Substitutions in a minibinder against a histone family DNA-binding protein

The target is a histone family DNA-binding protein from Fibrobacterota.

Target sequence: MSNTVTKREIVIEIANQTGLTQTEVKDIIEAFIEEISSILEANQTFEIRGFGTFYPKKRKPRPARNIHTGEVVPLRERMVPLFRYSGNLKDKINKALLGESPVTNVFDG

Starting binder sequence: QPSPTERVLRAARRAVQRIVERRAAQGRPVSPESEAELDELFSDAIEENRQSKEDNGELAIIALIGAMRILAADNARQ

Backbone model:
């Protein structure tokens, strides 16, 4: 089984859960994703409280080595899309995968 | 200029409107009651976002889920 869940698989799952057609679900999901892209293209951020924040970040020029030739080629100034998780999302993932509790104060009466 | 969350709400509203139009073309029109609920859902979400001091995309997620529930419930009544 693949460790990667695709957009197509999510569309099918949501359609099954909701009773909407795959086309209807796909239209909604694609509109959502495309608008996130557009927000980042405008150098803005998109926060989903409790989940995380999508934001663009500038990366400065730096030299890089071509692994095949060993030649140094410059990496130009560029923008990269990034995601910053919320503490809530981190806690949910840790609980699901490791059984960890977010509460660490063992002396709380 | 609209906030990031308002932009997502408006894009979602357009996508839902396309679904409504497609259902009508297929002989499965969304009821007038459900259309009113969809309109109110997005109008309320946009207004709530405009009154908020912080732009929180969760509002758009909640609206999308609500829209899907309205569309699914309308389909079941057909």
């Amino acid at each position: 089984m693949s460790n990667t869940v695709t957009k197509r698989e999510i569309v099918i799952e949501i359609a099954n859960q909701t009773g909407l057609t795959q086309t209807e679900v796909k239209d909604i999901i694609e509109a959502f994703i495309e608008e996130i892209s557009s927000i980042l293209e405008a150098n803005q951020t998109f926060e989903i409280r409790g989940f995380g924040t999508f934001y663009p970040k500038k990366r400065k020029p730096r030299p890089a080595r071509n692994i095949h030739t060993g030649e140094v080629v410059p990496l130009r100034e560029r923008m990269v899309p990034l995601f910053r998780y919320s503490g809530n999302l981190k806690d949910k993932i840790n609980k699901a995968l490791l059984g960890e509790s977010p509460v660490t104060n063992v002396f709380d009466g | 200029q609209p906030s990031p969350t308002e932009r997502v709400l408006r894009a979602a509203r357009r996508a839902v409107q396309r679904i409504v139009e497609r259902r009508a073309a297929q002989g499965r029109p969304v009821s007038p009651e459900s259309e009113a609920e969809l309109d109110e859902l997005f109008s309320d979400a946009i207004e709530e976002n405009r009154q908020s001091k912080e732009d929180n995309g969760e509002l758009a997620i909640i609206a999308l889920i609500g829209a899907m529930r309205i569309l699914a419930a309308d389909n079941a009544r057909q």

All structures and binding outcomes here are computed predictions, and none was measured in an experiment.

Mutant 1. Gln51, in helix 2 of the starting binder, makes no lasting contact with the target. How would you characterise the effect of Q51G on binding?

Result: Neutral, with predicted binding about the same. Gly51 does not engage the target either, which probably explains the indifference. The starting design remains the parent, the best design so far and the basis of the next mutant.

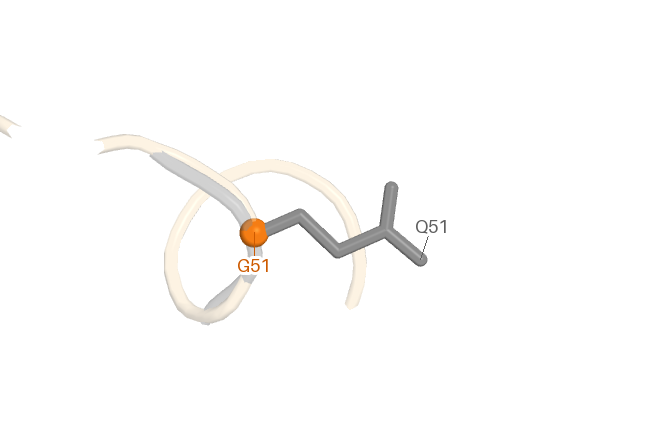
Close-up of Q51G (old side chain gray, new one orange), with no target residue, otherwise blue, near enough to be drawn. Dashes in these pictures mark polar contacts in a single prediction; the text goes by what most predictions agree on, which may be fewer bonds.

Mutant 2. Binder Val8, in helix 1, rests against target Phe32, Glu35 and Phe46. Does V8I weaken or strengthen the binder's grip?

Result: It weakens the predicted grip. Ile8 keeps those neighbours and also reaches target Ile39, so the contacts alone do not explain the loss. The extra carbon may crowd a site that valine already fills.

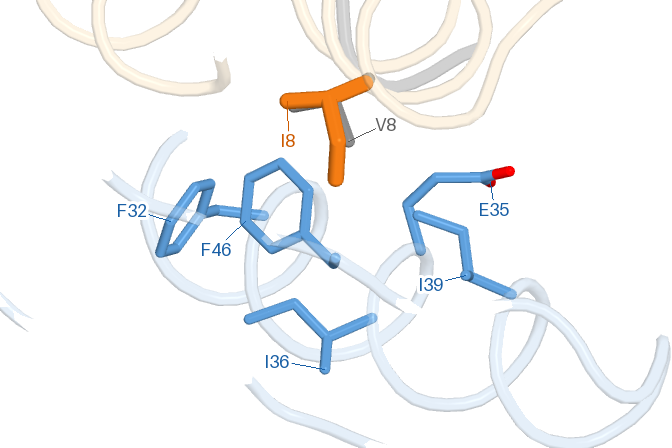
V8I among target Phe32, Glu35, Ile36, Ile39 and Phe46.

Mutant 3. Binder Val8 lies against the target's phenylalanines, and loop residue Arg28 forms a salt bridge with target Glu24. Does V8R+R28L bind more tightly or more loosely than the parent?

Result: Far more loosely, by prediction, and the binder cannot be placed reliably. A long, charged side chain in the hydrophobic site of Val8 is a plausible cause, although the loss of Arg28 is not tested separately.

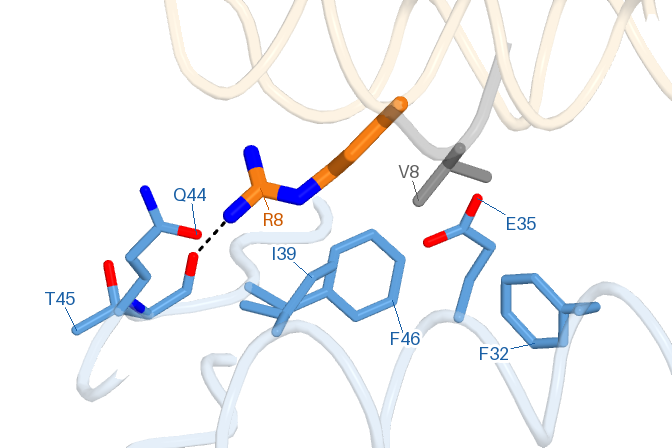
V8R with target Phe32, Glu35, Ile39 and Phe46.

Mutant 4. Asn56, in a binder loop, leans on target Arg49 and hydrogen-bonds to its backbone. Does N56D reduce affinity for the target?

Result: No, predicted affinity increases. Asp56 preserves both interactions and adds a salt bridge to Arg49. The gain likely comes from supplying a complementary charge with almost no change of shape. This mutant becomes the parent.

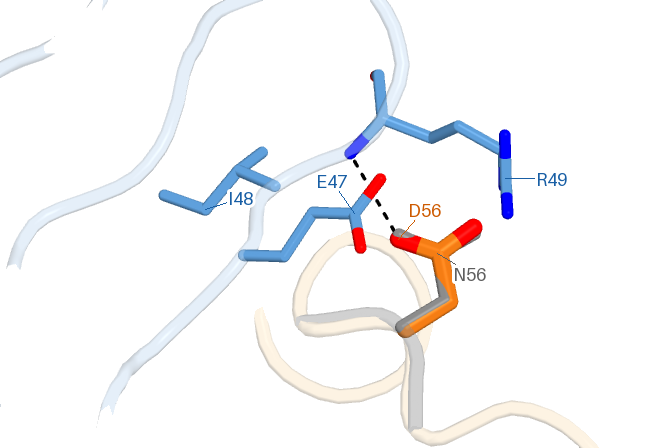
N56D beside target Glu47, Ile48 and Arg49.

Mutant 5. In binder helix 1, Pro4 touches target Ile39 and Gln44, and Val8 touches Phe32, Glu35 and Phe46. In helix 3, Met68 meets target Leu20 and Ile28. What is the effect of P4Y+V8Y+M68L?

Result: Strongly unfavourable for predicted binding, with no dependable bound arrangement. Since even isoleucine is disfavoured at position 8, tyrosine may well be too bulky, but the other substitutions could contribute.

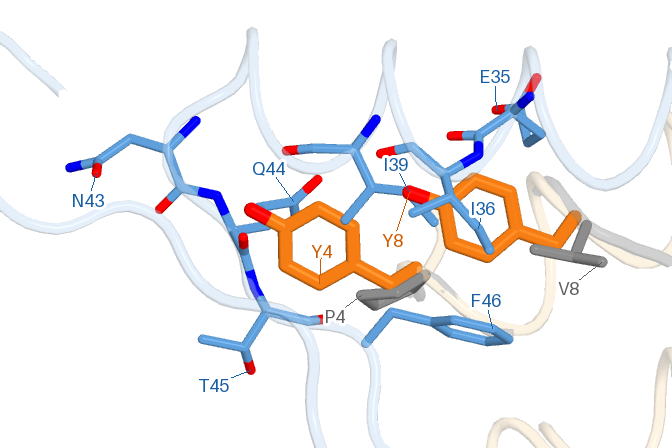
V8Y and P4Y laid onto the parent's pose, near target Glu35, Ile39, Gln44 and Phe46.

Mutant 6. Binder Pro4 contacts target Ile39 and Gln44, Ala11 in the same helix contacts target Glu35, and loop residue Glu54 pairs with target Arg49. Does P4L+A11P+E54M strengthen or weaken the grip?

Result: It greatly weakens the computed grip, leaving the binder's placement uncertain. Proline lacks the amide hydrogen needed within a helix, so A11P is a reasonable suspect, though it is not isolated here.

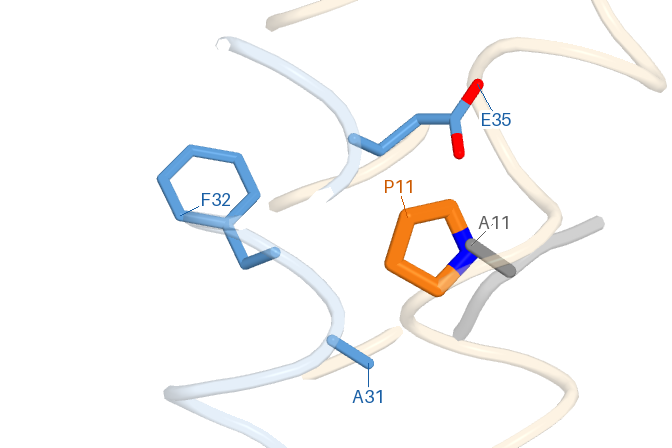
A11P laid onto the parent's pose, with target Ala31, Phe32 and Glu35.

Mutant 7. Arg7, in binder helix 1, lies along target Glu35, Ser38 and Ile39, with a salt bridge to Glu35 and a hydrogen bond to Gln44. Binder Asp56 holds target Arg49. Is R7T+D56F a tighter or looser binder than the parent?

Result: It is predicted to be much looser. Thr7 touches only Glu35. Phe56 rests on target Glu47 and Arg49 without the aspartate's polar bonds. Binder Glu58 takes over those bonds to Arg49, while Glu54 loses its salt bridge. The rearrangement apparently fails to compensate, and either substitution could be responsible.

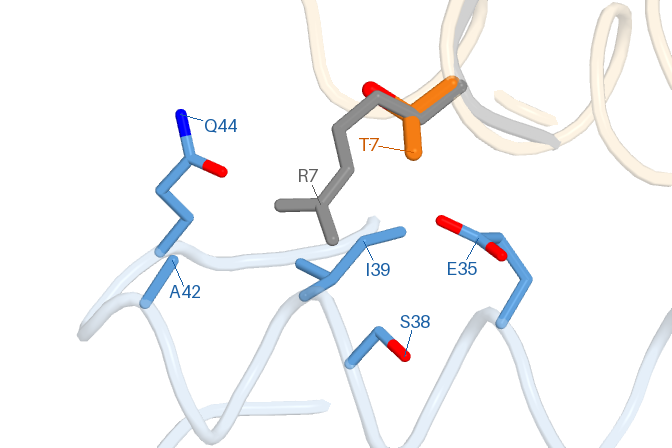
R7T with target Glu35, Ser38, Ile39 and Gln44.

Mutant 8. Binder Asp56 engages both the backbone and the charged group of target Arg49. Does D56E lower affinity?

Result: Yes, predicted affinity falls sharply. Glu56 only grazes target Glu47 and Arg49, and binder Glu58 replaces Glu54 as a partner of Arg49. The charge is unchanged, so the longer side chain probably fails to fit where aspartate does.

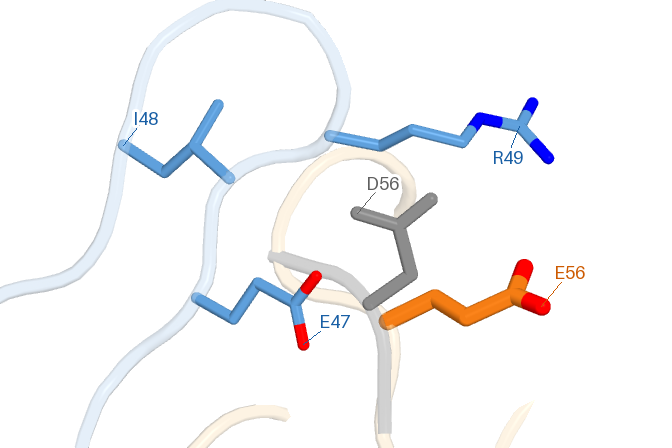
D56E beside target Glu47, Ile48 and Arg49.

Mutant 9. Binder Glu54 pairs with target Arg49. In helix 3, Glu58 skims target Glu47, Ile48 and Arg49, and Met68 sits against target Leu20 and Ile28. How does E54K+E58K+M68F affect binding?

Result: Predicted binding is essentially unaltered. Lys54 has no stable partner, and Lys58 stays peripheral. Phe68 keeps the methionine's contacts and adds target Ile14 and Val25. Binder Ala15 and Val16 now reach target Ile28, and binder Leu71 reaches Leu20. Broader packing may offset the lost salt bridge, or neither may matter much. The parent is retained.

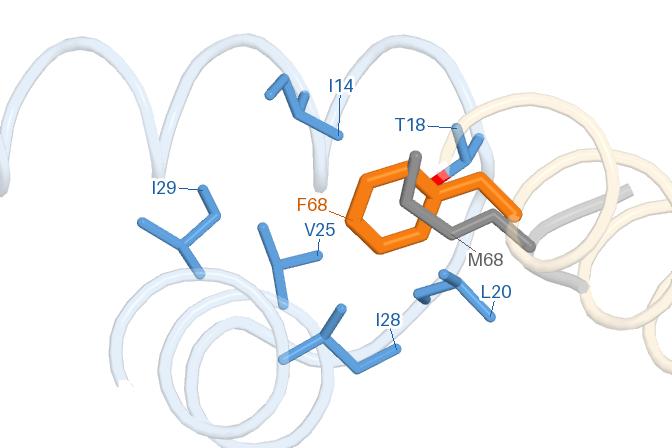
M68F among target Ile14, Leu20, Val25 and Ile28.

Mutant 10. Binder Arg7 bonds to target Glu35 and Gln44 and lies against Ser38 and Ile39. Does R7M weaken or strengthen the grip?

Result: Neither, as the modelled grip is essentially unchanged. Met7 loses the polar bonds but still touches Glu35 and Ile39. This suggests that a long, flexible chain matters more here than charge. The parent keeps Arg7.

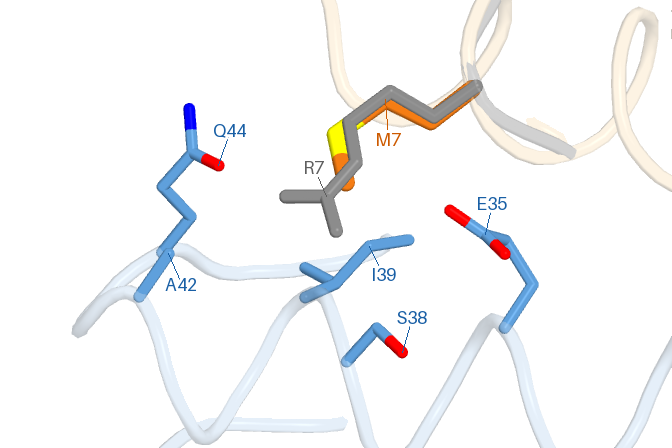
R7M with target Glu35, Ser38, Ile39 and Gln44.

Mutant 11. Binder Arg7 spans target Glu35, Ser38, Ile39 and Gln44, while binder Asp56 bonds to target Arg49. Does R7F+D56E bind more tightly or more loosely than the parent?

Result: Far more loosely in the prediction, which yields no trustworthy complex. D56E alone causes a large loss, so little can be concluded about phenylalanine at position 7.

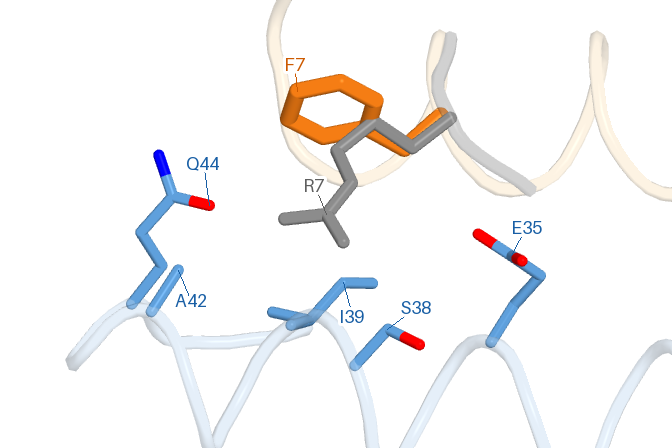
R7F near target Glu35, Ser38, Ile39 and Gln44.

Mutant 12. Binder Glu54 and Asp56 both form salt bridges with target Arg49, and Leu64 in helix 3 touches target Phe32. Does E54Q+D56A+L64A reduce affinity?

Result: Yes, computed affinity decreases. Gln54 hardly reaches Arg49 and Ala56 only brushes target Glu47, while Ala64 still meets Phe32. Binder Ala15 and Val16 gain contact with target Ile28, and binder Glu58 bonds to the Arg49 backbone, but binder Arg7 leaves target Ser38 and Ile39. Losing Asp56 is a likely contributor, though the effects cannot be separated.

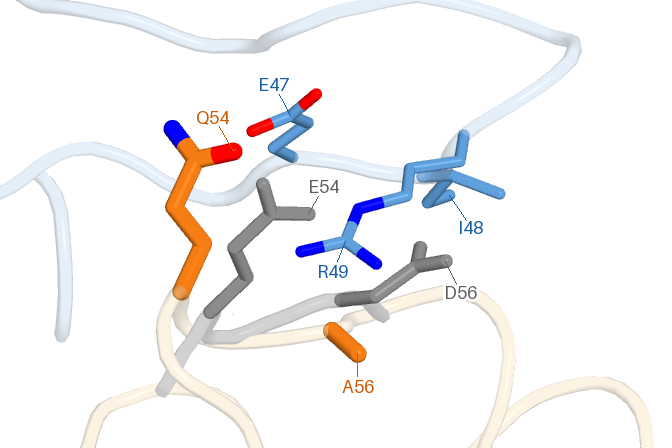
D56A and E54Q beside target Glu47, Ile48 and Arg49.

Mutant 13. Binder Glu54 pairs with target Arg49, Leu64 rests on target Phe32, and Asn75, late in helix 3, just brushes target Gly19. How would you characterise the effect of E54R+L64V+N75R?

Result: Favourable, as predicted binding improves. Arg54 forms a salt bridge with target Glu47, despite lying near the like charge of Arg49. Val64 settles against target Ile28. Arg75 pairs with target Glu24, which binder Arg28 releases. The new charge pairs may help, but no single substitution can take the credit. All three join Asp56 in the new parent.

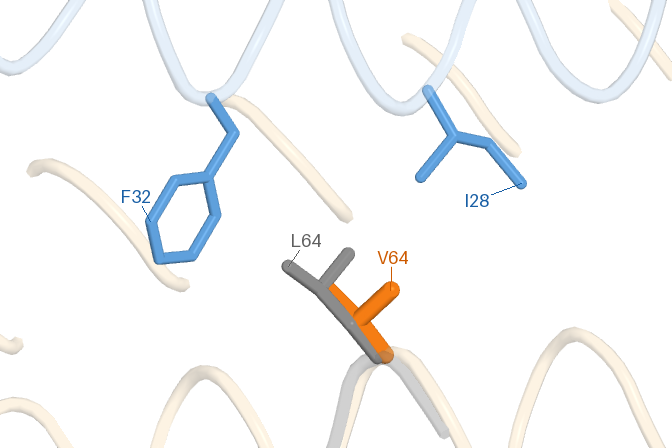
L64V with target Ile28 and Phe32.

Mutant 14. Glu58, near the start of binder helix 3, has only glancing contact with target Glu47, Ile48 and Arg49. Does E58P strengthen or weaken the grip?

Result: It weakens the predicted grip severely, and no reliable binding position emerges. With so little side-chain contact to lose, the likelier cause is that proline disturbs the backbone next to binder Asp56 and Gly57.

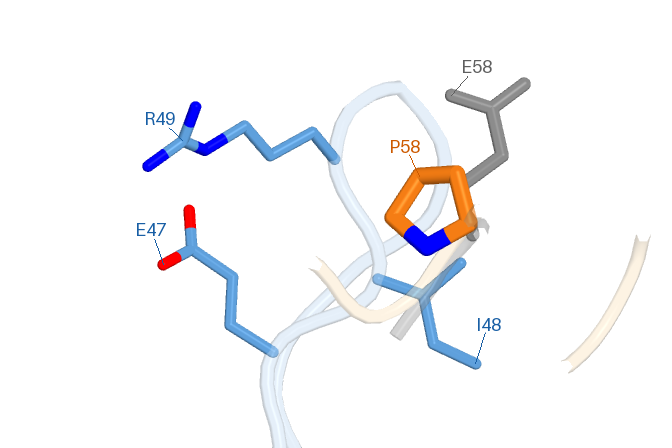
E58P near target Glu47, Ile48 and Arg49.

Mutant 15. Gly57 opens binder helix 3 and makes a backbone-to-backbone hydrogen bond with Glu47 in a target strand. Binder Glu58 skims that strand, and Arg7 bonds to target Glu35 and Gln44. Does R7H+G57N+E58K bind more tightly or more loosely than the parent?

Result: It is expected to bind much more loosely, and its position on the target is unresolved. E58K is tolerated in mutant 9, albeit in different company, so suspicion falls more on G57N or R7H.

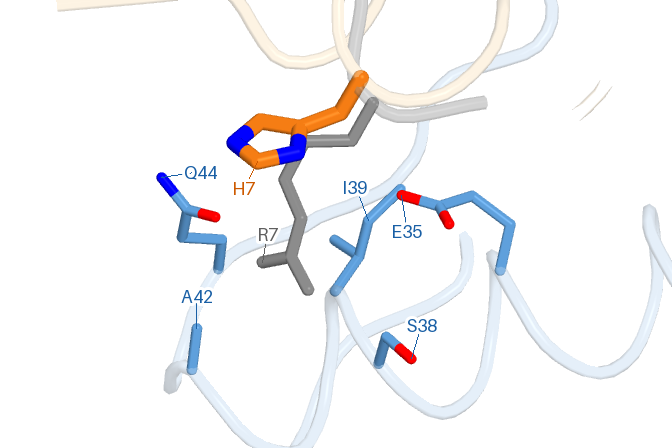
R7H with target Glu35, Ser38, Ile39 and Gln44.

Mutant 16. Ile19, in binder helix 1, presses against target Glu24 and Ile28. Does I19L reduce affinity?

Result: Yes, modelled affinity drops steeply. Leu19 keeps Glu24 but loses Ile28, which binder Val16 now touches. Isoleucine's branching close to the backbone may suit this spot, although so modest a change in contacts does not fully explain so large a loss.

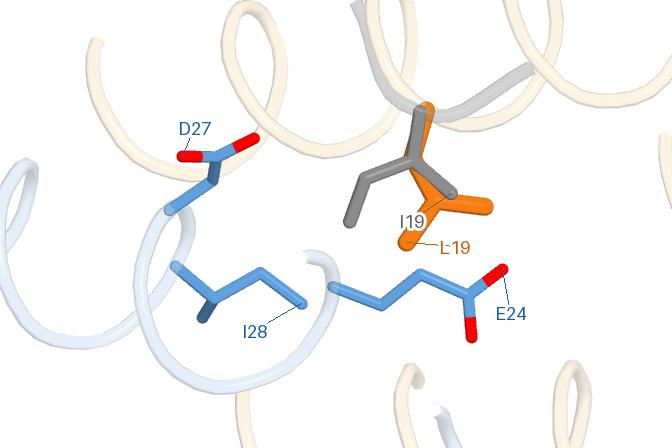
I19L beside target Glu24, Asp27 and Ile28.

Mutant 17. Binder Gly57 hydrogen-bonds through its backbone to target Glu47. What effect does G57Y have on binding?

Result: A very unfavourable one, as predicted binding suffers badly and no credible complex forms. The close approach of the two backbones probably leaves no room for an aromatic ring.

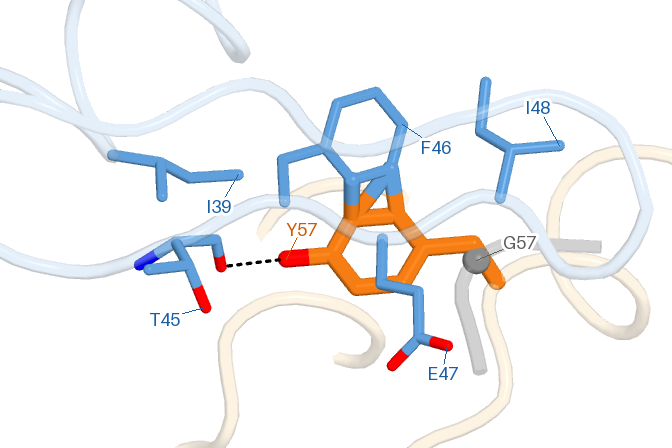
G57Y with target Ile39, Thr45, Phe46, Glu47 and Ile48.

Mutant 18. At the same binder glycine, bonded to target Glu47, does the aliphatic substitution G57I weaken or strengthen the grip?

Result: It greatly weakens the computed grip, again with no secure placement. Together with the tyrosine and asparagine mutants, this suggests that position 57 needs glycine's small size or backbone freedom.

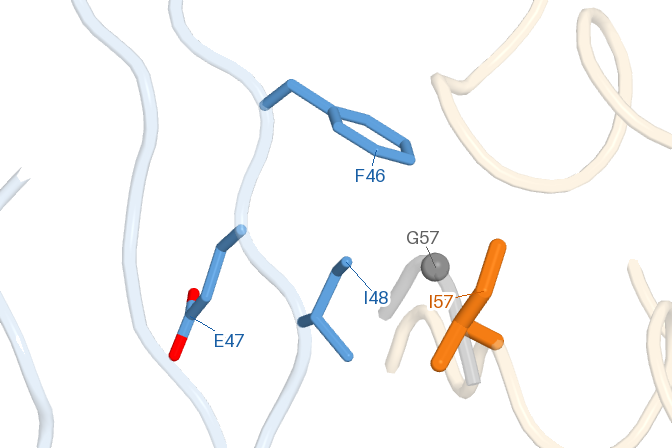
G57I beside target Phe46, Glu47 and Ile48.

Mutant 19. Glu48, in binder helix 2, has no persistent target contact, whereas Ile61 in helix 3 lies against target Phe32 and Ile48. Does E48R+I61V bind more tightly or more loosely than the parent?

Result: More tightly, by prediction, and both substitutions are kept. Binder Arg48 also lacks a steady partner, and Val61 retains the isoleucine's contacts. Binder Val16 now meets target Ile28, and binder Ala60 meets target Phe32. The smaller valine may let the helices settle closer, though an indirect effect of E48R cannot be excluded.

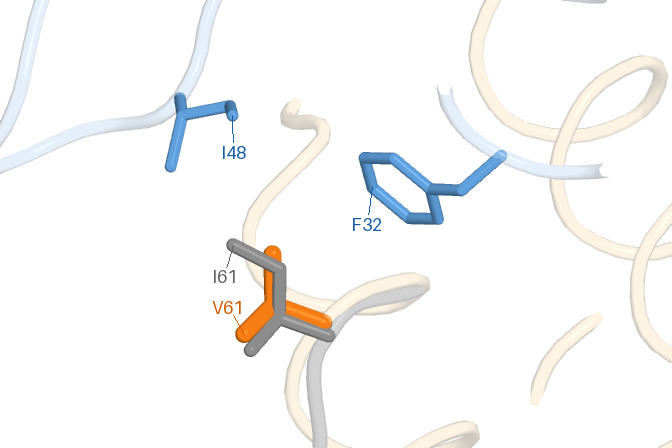
I61V with target Phe32 and Ile48.

The best design overall is mutant 19, which carries E48R+E54R+N56D+I61V+L64V+N75R and is predicted to bind far better than the starting design, with a confidently modelled interface.

Final binder sequence: QPSPTERVLRAARRAVQRIVERRAAQGRPVSPESEAELDELFSDAIERNRQSKRDDGELAVIAVIGAMRILAADRARQ

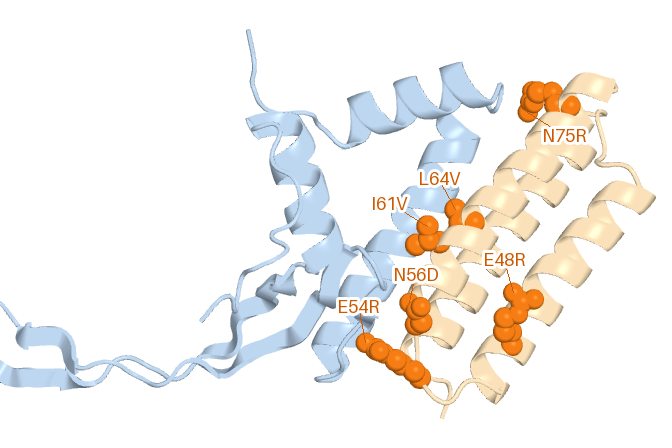
The whole final complex, with the target pale blue, the binder pale orange and the side chains that differ from the start as orange spheres.

The predictions favour a binder whose helices 1 and 3 cover target Leu20, Ile28, Phe32, Phe46 and Ile48 with closely fitted hydrophobic side chains. Binder Val8, Ile19, Val61, Val64 and Met68 form this face, supported by Ala15, Val16, Ala60 and Ala72. Shape appears to matter more than bulk, with valine preferred to isoleucine at position 8 and isoleucine to leucine at 19. There is more latitude at position 7, where arginine or methionine serves, and perhaps at 68, where phenylalanine is tolerated in combination.

Beside target Glu47 and Arg49, the predictions favour a short acidic side chain, aspartate, at binder position 56 and glycine at 57. Binder arginines meet the target's acidic residues: Arg7 pairs with Glu35, Arg22 with Asp27, Arg23 and Arg75 with Glu24, and Arg54 with Glu47, though none of these pairs is shown to be essential. The changes to avoid in the binder are larger residues at 8, a longer or uncharged residue in place of Asp56, side chains at 57, and proline at 58 and probably at 11.